A nanobody against a family 2 glycosyl transferase from Winogradskyella sediminis

The surface covered by this nanobody was a largely helical patch on a family 2 glycosyl transferase from Winogradskyella sediminis. One helix supplied most of it, presenting acidic side chains among aliphatic ones and ending in a tyrosine and a histidine. A segment nearer the N terminus lay alongside. All structures and binding outcomes described here came from prediction, and none was measured.

Target sequence: MHVGLIIVFNHFKDSQLKSDFITSLKALHNIKICLVCNSNDDIVLEQLNEIAYHGDHIAVVSTKRTKSTSSAVKAGARYVYNHYNLKYVGYIADFSSLESFEFVKKFESHQQTIITLIKEEIAAKKVKQTYYQSLFSIPKHLDKVLAMSQKIS

Starting nanobody: EVQLVESGGGLVQPGGSLRLSCAASGRTFSSYTIGWFRQAPGKGRELVASISRRGRVTYYPDSVEGRFTISRDNAKRMVYLQMNSLRAEDTAVYYCAARGLRSPPRDFAYWGQGTQVTVSS

A model of the two together, with the target as the first chain:
Amino acid sequence: MHVGLIIVFNHFKDSQLKSDFITSLKALHNIKICLVCNSNDDIVLEQLNEIAYHGDHIAVVSTKRTKSTSSAVKAGARYVYNHYNLKYVGYIADFSSLESFEFVKKFESHQQTIITLIKEEIAAKKVKQTYYQSLFSIPKHLDKVLAMSQKIS
Amino acid sequence: EVQLVESGGGLVQPGGSLRLSCAASGRTFSSYTIGWFRQAPGKGRELVASISRRGRVTYYPDSVEGRFTISRDNAKRMVYLQMNSLRAEDTAVYYCAARGLRSPPRDFAYWGQGTQVTVSS
């Protein structure tokens, strides 16, 4: 099952992109990645284009001017839903640091547990599933998964 | 639209250095990301350096990082590739190419004719 990943970039980061980050995104070739440029500064778009050069599963979307974080996530979701048939799409609403990079790595290693949790949340609403795939916050769901693990110890 | 011409290739011994130049003509040179690519015999083209339109974003693959440096001078409409600590595997035809800010990331639309770099004893 193919999973989508939306990463929103609201700010310019100084310095050249590190090859470790690009390598990590390339390794996620079973995940469709959408990088969202949500900045008035073209340097952000330039950085994202350099990242996307390295993986055909990596797309770039621009809001063209800074919008709310919610609107930027929705721009990425619209792209992913229009171009792919995915059931689960996670998002990181503000890529700001090495901490955000760690969320991507942790998402990969906890992906099945997160998806199981999302399935349970859908079922608990006693709900006909919406026409669109589930859209969920990766940091929030990682926090839930990691909290469950800490209870055991 | 931009036209690109490479120069500075040649024969060099292992461990040596070369500086390649890419001269641009036409309007809007400062609107392009410039990449240096190389193609060894029997192989596909490989990106070895790129530089954003204002020079603030650069990229190098692991095979050349620390040895190659890309730079640009928009007033002179030049892009340079400084190649140090050259090895036999660096032997290739080197091309400069241009991509627009809003173009698909892999769509380098304008290419030079190439310059030969040969690293040999």
């Amino acid at each position: 099952m193919h999973v989508g990943l939306i990463i929103v970039f609201n700010h310019f980061k100084d310095s050249q992109l590190k090859s470790d980050f690009i390598t990590s995104l390339k390794a996620l070739h079973n995940i469709k990645i959408c990088l969202v440029c949500n900045s008035n500064d073209d340097i952000v778009l330039e950085q994202l284009n350099e990242i996307a050069y390295h993986g055909d599963h990596i797309a770039v979307v621009s809001t063209k001017r800074t919008k709310s974080t919610s609107s930027a996530v929705k721009a990425g979701a619209r792209y992913v839903y229009n171009h792919y048939n995915l059931k689960y799409v996670g998002y990181i609403a503000d890529f700001s640091s090495l901490e955000s990079f760690e969320f991507v790595k942790k998402f990969e290693s906890h992906q099945q547990t997160i998806i199981t949790l999302i399935k349970e949340e859908i079922a608990a609403k006693k709900v006909k599933q919406t026409y669109y795939q589930s859209l969920f916050s990766i940091p929030k769901h990682l926090d839930k998964v990691l909290a469950m693990s800490q209870k055991i110890s | 639209e931009v036209q690109l011409v490479e120069s500075g290739g040649g024969l060099v011994q292992p461990g040596g250095s070369l500086r390649l130049s890419c001269a641009a003509s036409g309007r809007t040179f400062s609107s392009y990301t410039i990449g240096w690519f190389r193609q060894a015999p029997g192989k596909g083209r490989e990106l070895v350096a790129s530089i954003s339109r204002r020079g603030r974003v650069t990229y190098y693959p692991d095979s050349v990082e620390g040895r190659f440096t890309i730079s640009r001078d928009n007033a002179k409409r030049m892009v340079y590739l400084q190649m140090n600590s050259l090895r036999a595997e660096d032997t290739a035809v080197y091309y400069c190419a241009a991509r627009g800010l809003r173009s698909p990331p892999r769509d380098f639309a304008y290419w030079g004719q190439g310059t030969q770099v040969t690293v040999s004893s």

Residues are numbered sequentially along each chain, without an antibody numbering scheme. In the starting model, the binder's CDR2 lay against target D42, I43, E46, Q47 and E50 and reached I22 and H54. Its CDR3 followed the same helix from target D42 to Y53, with binder R99 forming a salt bridge to target E50. Each variant was made from the best design so far.

After R106→N in CDR3, the binder was predicted to hold the target more loosely than the starting design did. The arginine had rested against target Y53 and hydrogen-bonded to its backbone. The variant could not be placed reliably, so its contacts were unknown. With the rest of the loop as it stood, asparagine may have been too short to do the same work. The change was dropped.

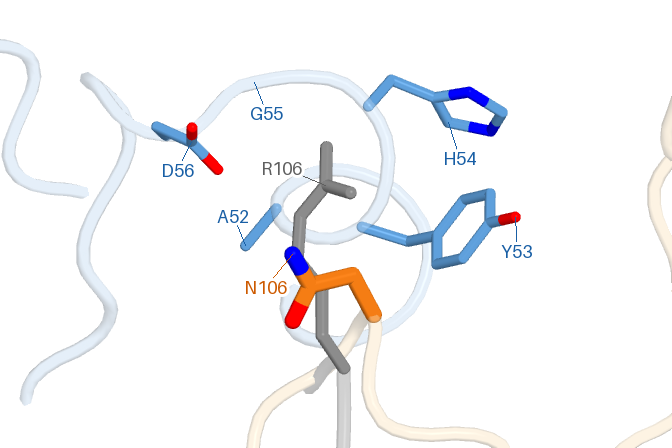
R106→N beside target Y53, H54 and D56, with the old side chain in gray, the new one in orange and target residues in blue. Here and below, any dashes link polar atoms that lie close in one sampled model; the text follows the consensus of the predictions, so the two can differ.

The F108→Y variant, also in CDR3, was judged beneficial for predicted binding. Both rings packed against target Y53, so the aromatic contact survived the added hydroxyl. Elsewhere, binder R106 gained contact with target D56, while binder R102 lost its salt bridge to target D42. The loop may have settled more favorably, although no contact of the hydroxyl explained the gain. This became the best design so far, and Y108 was carried forward.

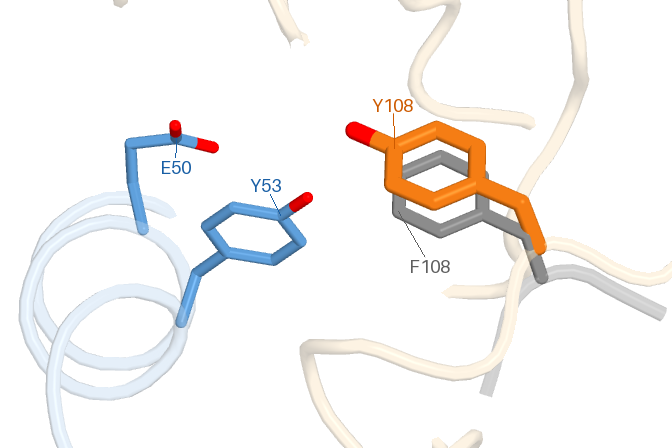
F108→Y with target E50 and Y53.

The R53→I change in CDR2 was expected to leave the binder less able to bind. Arginine had formed salt bridges with target D42 and E46. Isoleucine packed against E46 and hydrogen-bonded to it through the backbone, while binder R54 took up a salt bridge to the same glutamate. Binder R106 also lost touch with target D56. The neighboring arginine apparently made up only in part for the charge removed from this acidic patch, and R53 was retained.

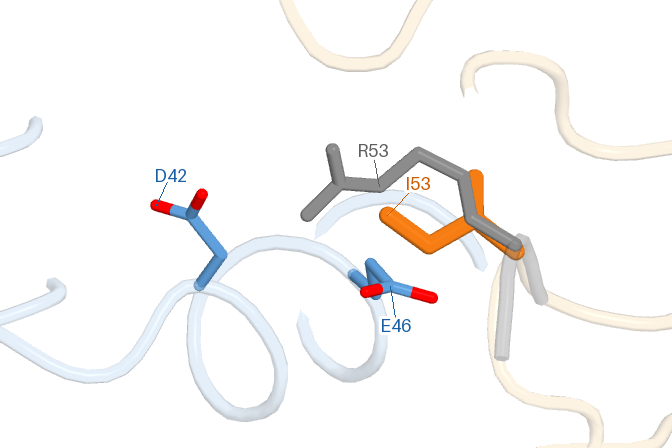
R53→I with target D42 and E46.

With R56→T in CDR2 and L101→M in CDR3, binding was predicted to be far poorer. Binder R56 had lain against target I43, while L101 had touched target D42 and L45 and made a backbone hydrogen bond to N49. No dependable complex emerged. Threonine lacks arginine's reach and charge, and methionine is more flexible than leucine, but the loss could not be assigned to either. Neither was kept.

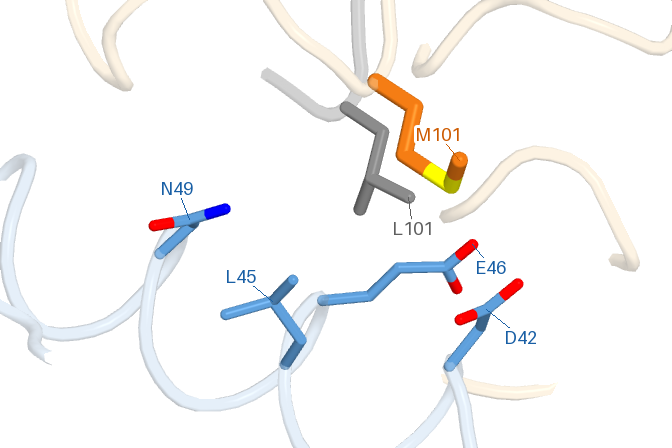
L101→M with target D42, L45, E46 and N49.

Computed binding, given T58→K in CDR2, stayed about level. Threonine had only grazed target L17, and lysine found no lasting partner. The hydrogen bond from binder framework residue D62 to target S19 disappeared without evident cost. The side chain at position 58 seemed to contribute little, and threonine remained.

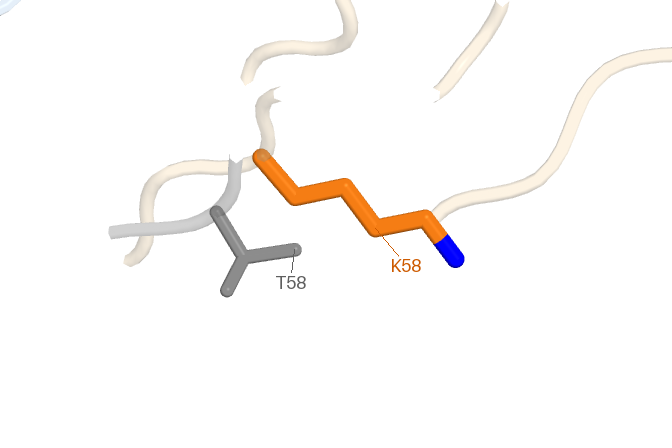
T58→K, with no target residue near enough to be drawn.

After S50→N and V57→E, both in CDR2, the modelled hold on the target was far looser than that of the best design so far. Binder S50 had hydrogen-bonded to target E50, and V57 had nestled against target I43 and Q47. The variant had no well-defined placement. Glutamate may have been repelled by the acidic helix, or asparagine may have crowded the serine's site. The pair was discarded with their effects unseparated.

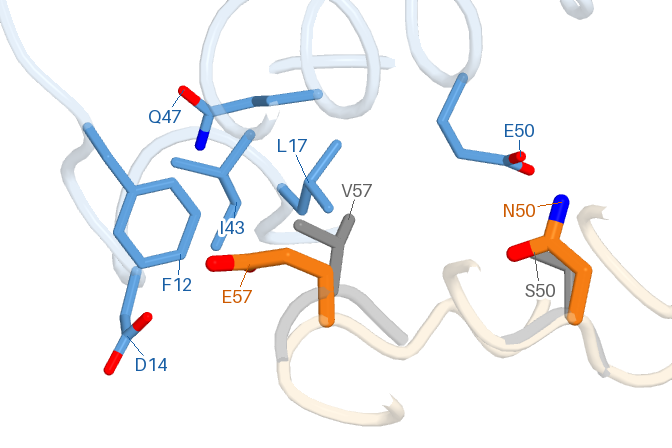
S50→N and V57→E laid onto the earlier design's pose, near target L17, I43, Q47 and E50.

For the variant combining T58→E in CDR2 with P105→D in CDR3, the computed verdict was strongly detrimental. Binder T58 had scarcely reached the target, whereas P105 had sat against target N49, A52 and Y53. The new contacts could not be established. Adding carboxylates near an acidic surface was a plausible cause, as was losing the proline ring, which both packs and restrains a loop. Both changes were set aside.

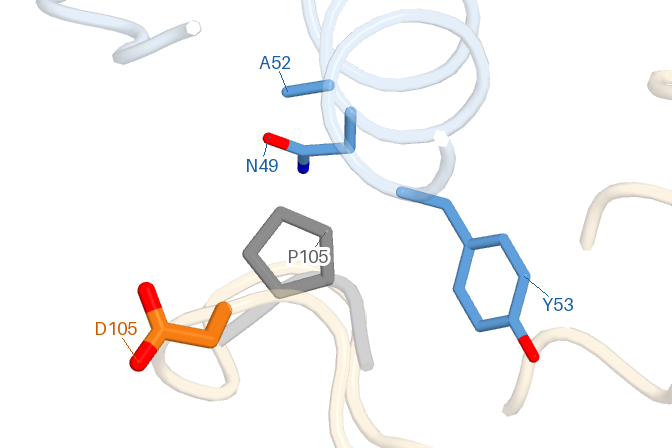
P105→D laid onto the earlier design's pose, beside target N49, A52 and Y53.

Together, S50→Y and R53→K in CDR2 were predicted to leave the binder much less able to bind. The original residues had supplied a hydrogen bond to target E50 and salt bridges to target D42 and E46, and no trustworthy arrangement replaced them. Lysine kept the charge but lacked arginine's broad hydrogen-bonding group, while tyrosine added considerable bulk. This variant alone could not distinguish the two effects, and it was not pursued.

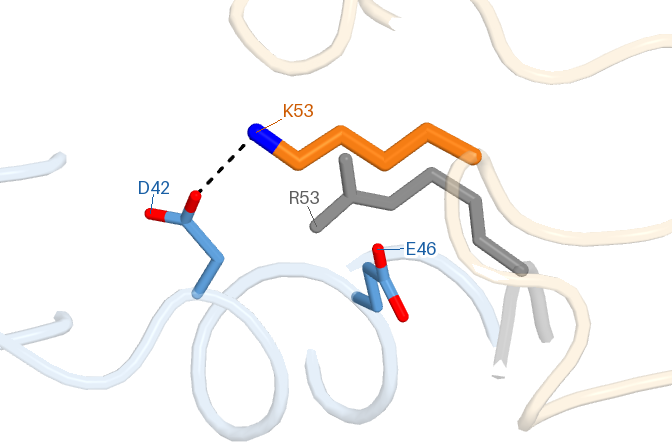
R53→K with target D42 and E46.

When S52→T in CDR2 was combined with P105→A in CDR3, expected binding was far poorer. Binder S52 had lain against target E46, and P105 against target N49, A52 and Y53. The model gave no clear position for the variant. Although neither change altered charge, an extra methyl group at a close contact or a more flexible CDR3 could have spoiled the fit. Serine and proline stayed.

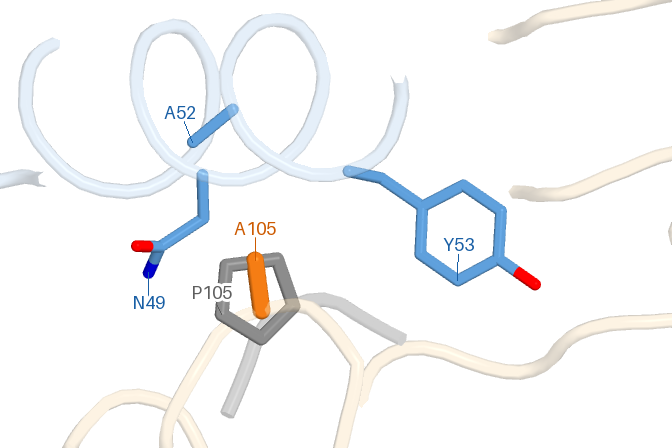
P105→A with target N49, A52 and Y53.

Predicted binding, given S50→Y alone, dropped sharply. Serine had hydrogen-bonded to target E50, whereas the tyrosine variant found no convincing seat, probably because there was too little room for a ring against the helix. The change was rejected. It was sufficient to account for the earlier loss alongside R53→K, leaving the effect of that lysine unknown.

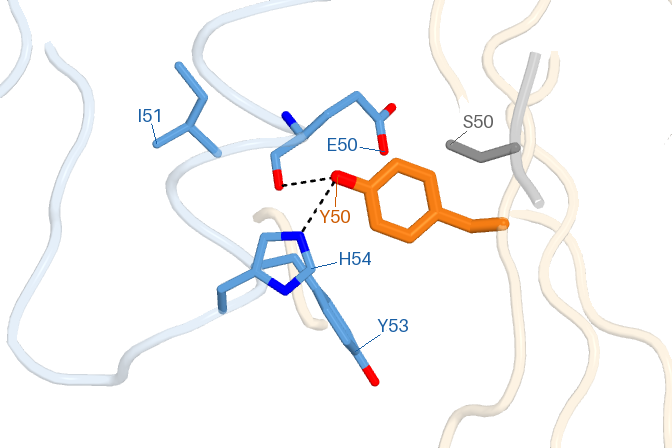
S50→Y with target E50, I51, Y53 and H54.

After L101→I in CDR3, the binder was computed to hold on more loosely than the best design so far. The backbone hydrogen bond to target N49 and the contact with D42 persisted, but packing moved from target L45 to E46. Binder R106 also parted from target D56. Branching closer to the backbone seemed to have traded a good hydrophobic partner for a less suitable polar one, and leucine was retained.

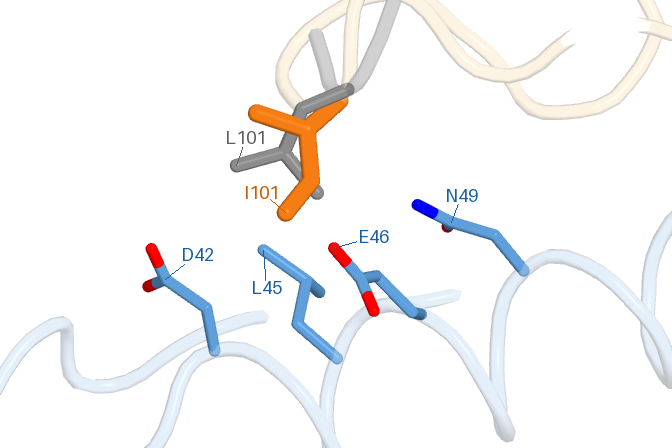
L101→I with target D42, L45, E46 and N49.

The R106→K variant was judged inconsequential for modelled binding. Lysine preserved both the packing against target Y53 and the hydrogen bond to its backbone, and it formed a salt bridge with target D56. One long, positive side chain evidently could stand in for another here. The new ion pair brought no clear advantage, so the change was not carried forward.

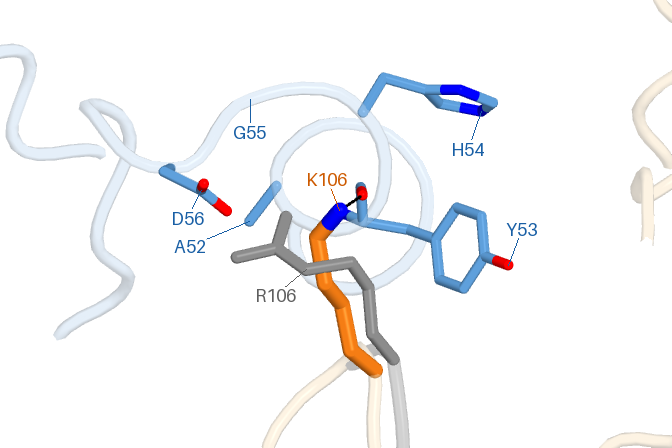
R106→K with target Y53, H54 and D56.

The Y59→K change in CDR2 was expected to leave the binder far less able to bind. Tyrosine had packed against target I22, E50 and H54, spanning the main helix and the segment beside it. With lysine, the complex could not be modelled with confidence. A flexible charged chain probably could not replace the broad ring, even with a glutamate nearby. Y59 was kept.

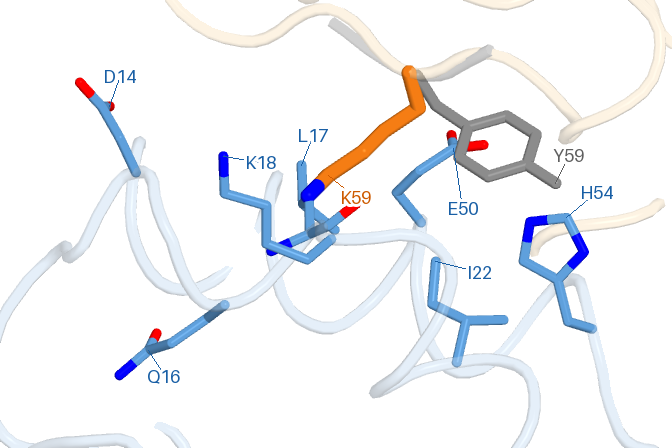
Y59→K laid onto the earlier design's pose, near target L17, I22, E50 and H54.

With V57→N in CDR2 and R102→F in CDR3, binding was predicted to be much poorer. Binder V57 had contacted target I43 and Q47, and R102 had leaned on target L45. The variant's position was unresolved, and it was discarded. Both variants with a polar residue at binder position 57 had fared badly, suggesting a preference for nonpolar packing, but each carried a second change that could have been responsible.

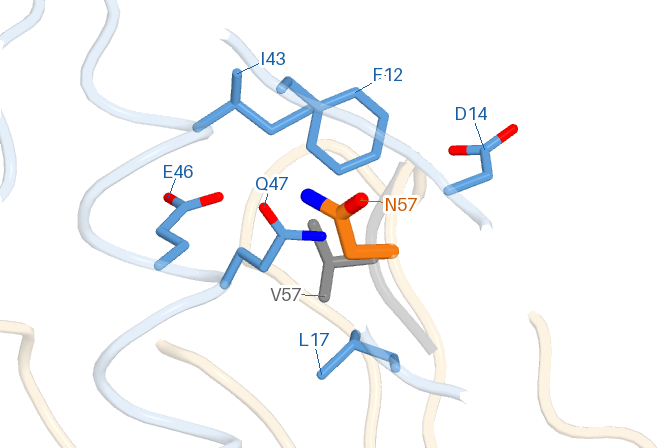
V57→N laid onto the earlier design's pose, near target L17, I43, E46 and Q47.

Modelled binding, given R56→L in CDR2 and R106→F in CDR3, dropped. Leucine still touched target I43, and phenylalanine still touched target Y53 but made no hydrogen bond to its backbone. The whole binder shifted. Its V57 reached target E50, its Y59 exchanged target I22 for Y53, its D62 left target S19 for a salt bridge with K26, and its S50 lost the hydrogen bond to target E50. The hydrophobic replacements thus seemed to preserve local packing while disturbing the wider fit. Neither could be blamed alone, and neither was kept.

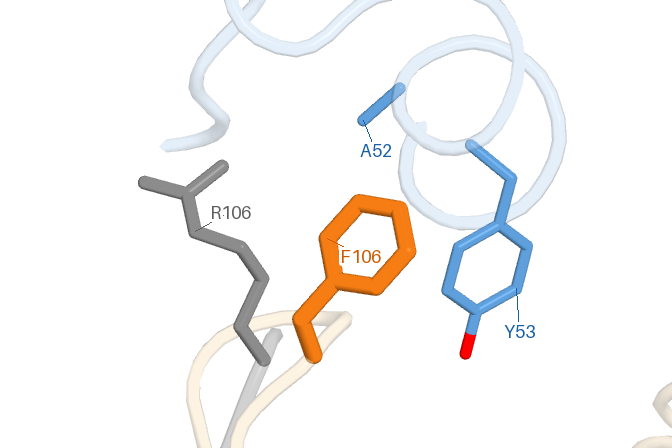
R106→F beside target A52 and Y53, with the old binder laid onto the new pose.

After R106→N and D107→G in CDR3, the binder was predicted to hold the target far more tightly than the best design so far. Asparagine gave up arginine's hydrogen bond and packing and only brushed target Y53. Glycine also brushed Y53, where aspartate had made no stable contact. Binder T33 in CDR1 now packed against target E50 and hydrogen-bonded to it, and binder S52 gained contact with it too. Meanwhile, binder L47 lost its contact with target Y53, binder S50 its hydrogen bond to E50, and binder R53 its salt bridge to D42.

The light contacts of the new residues did not explain so large a gain. Removing a negative charge and freeing the backbone may have let the nanobody settle differently around target E50. R106→N alone had been unfavorable, but that was before Y108 was introduced, and D107→G was never tried alone. The credit therefore belonged to the pair, and both were kept.

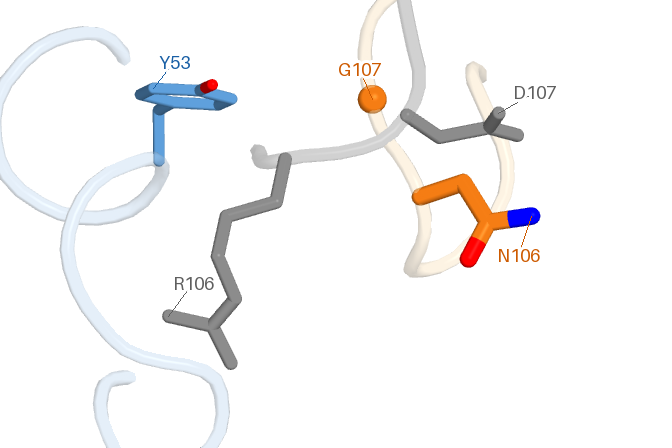
R106→N and D107→G beside target Y53, with the old binder laid onto the new pose.

The best design overall carried F108→Y, R106→N and D107→G. Its predicted binding was far better than that of the starting nanobody, although its interface was modelled with only moderate confidence.

Final nanobody: EVQLVESGGGLVQPGGSLRLSCAASGRTFSSYTIGWFRQAPGKGRELVASISRRGRVTYYPDSVEGRFTISRDNAKRMVYLQMNSLRAEDTAVYYCAARGLRSPPNGYAYWGQGTQVTVSS

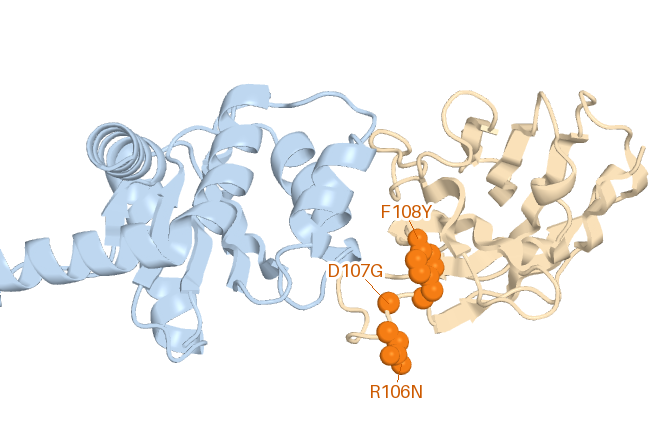
The whole final complex, with the target in pale blue, the binder in pale orange and side chains that differ from the start as orange spheres.

The predictions favored a binder that met the acidic helix with positive charges and small hydrogen-bond donors. In the final model, binder R53, R54 and R56 shared target D42 and E46 between them, while binder R99 and T33 engaged target E50. Packing came from a compact nonpolar residue at binder position 57, a tyrosine at 59 against target I22 and H54, and a tyrosine at 108 against target Y53. At the edge, the backbone of binder T58 paired with target S15 and L17, and framework residues met target Q16 and S19.

In the binder's CDR3, the predictions preferred leucine to isoleucine at 101. Arginine or lysine suited 106 while D107 was present, but asparagine followed by glycine did much better. The clearest things to avoid were a bulky ring at binder position 50, isoleucine in place of the charge at 53, and lysine in place of the ring at 59. On the weaker evidence of paired changes, the predictions also favored keeping binder S52, V57 and P105 and adding no carboxylates opposite this already acidic surface.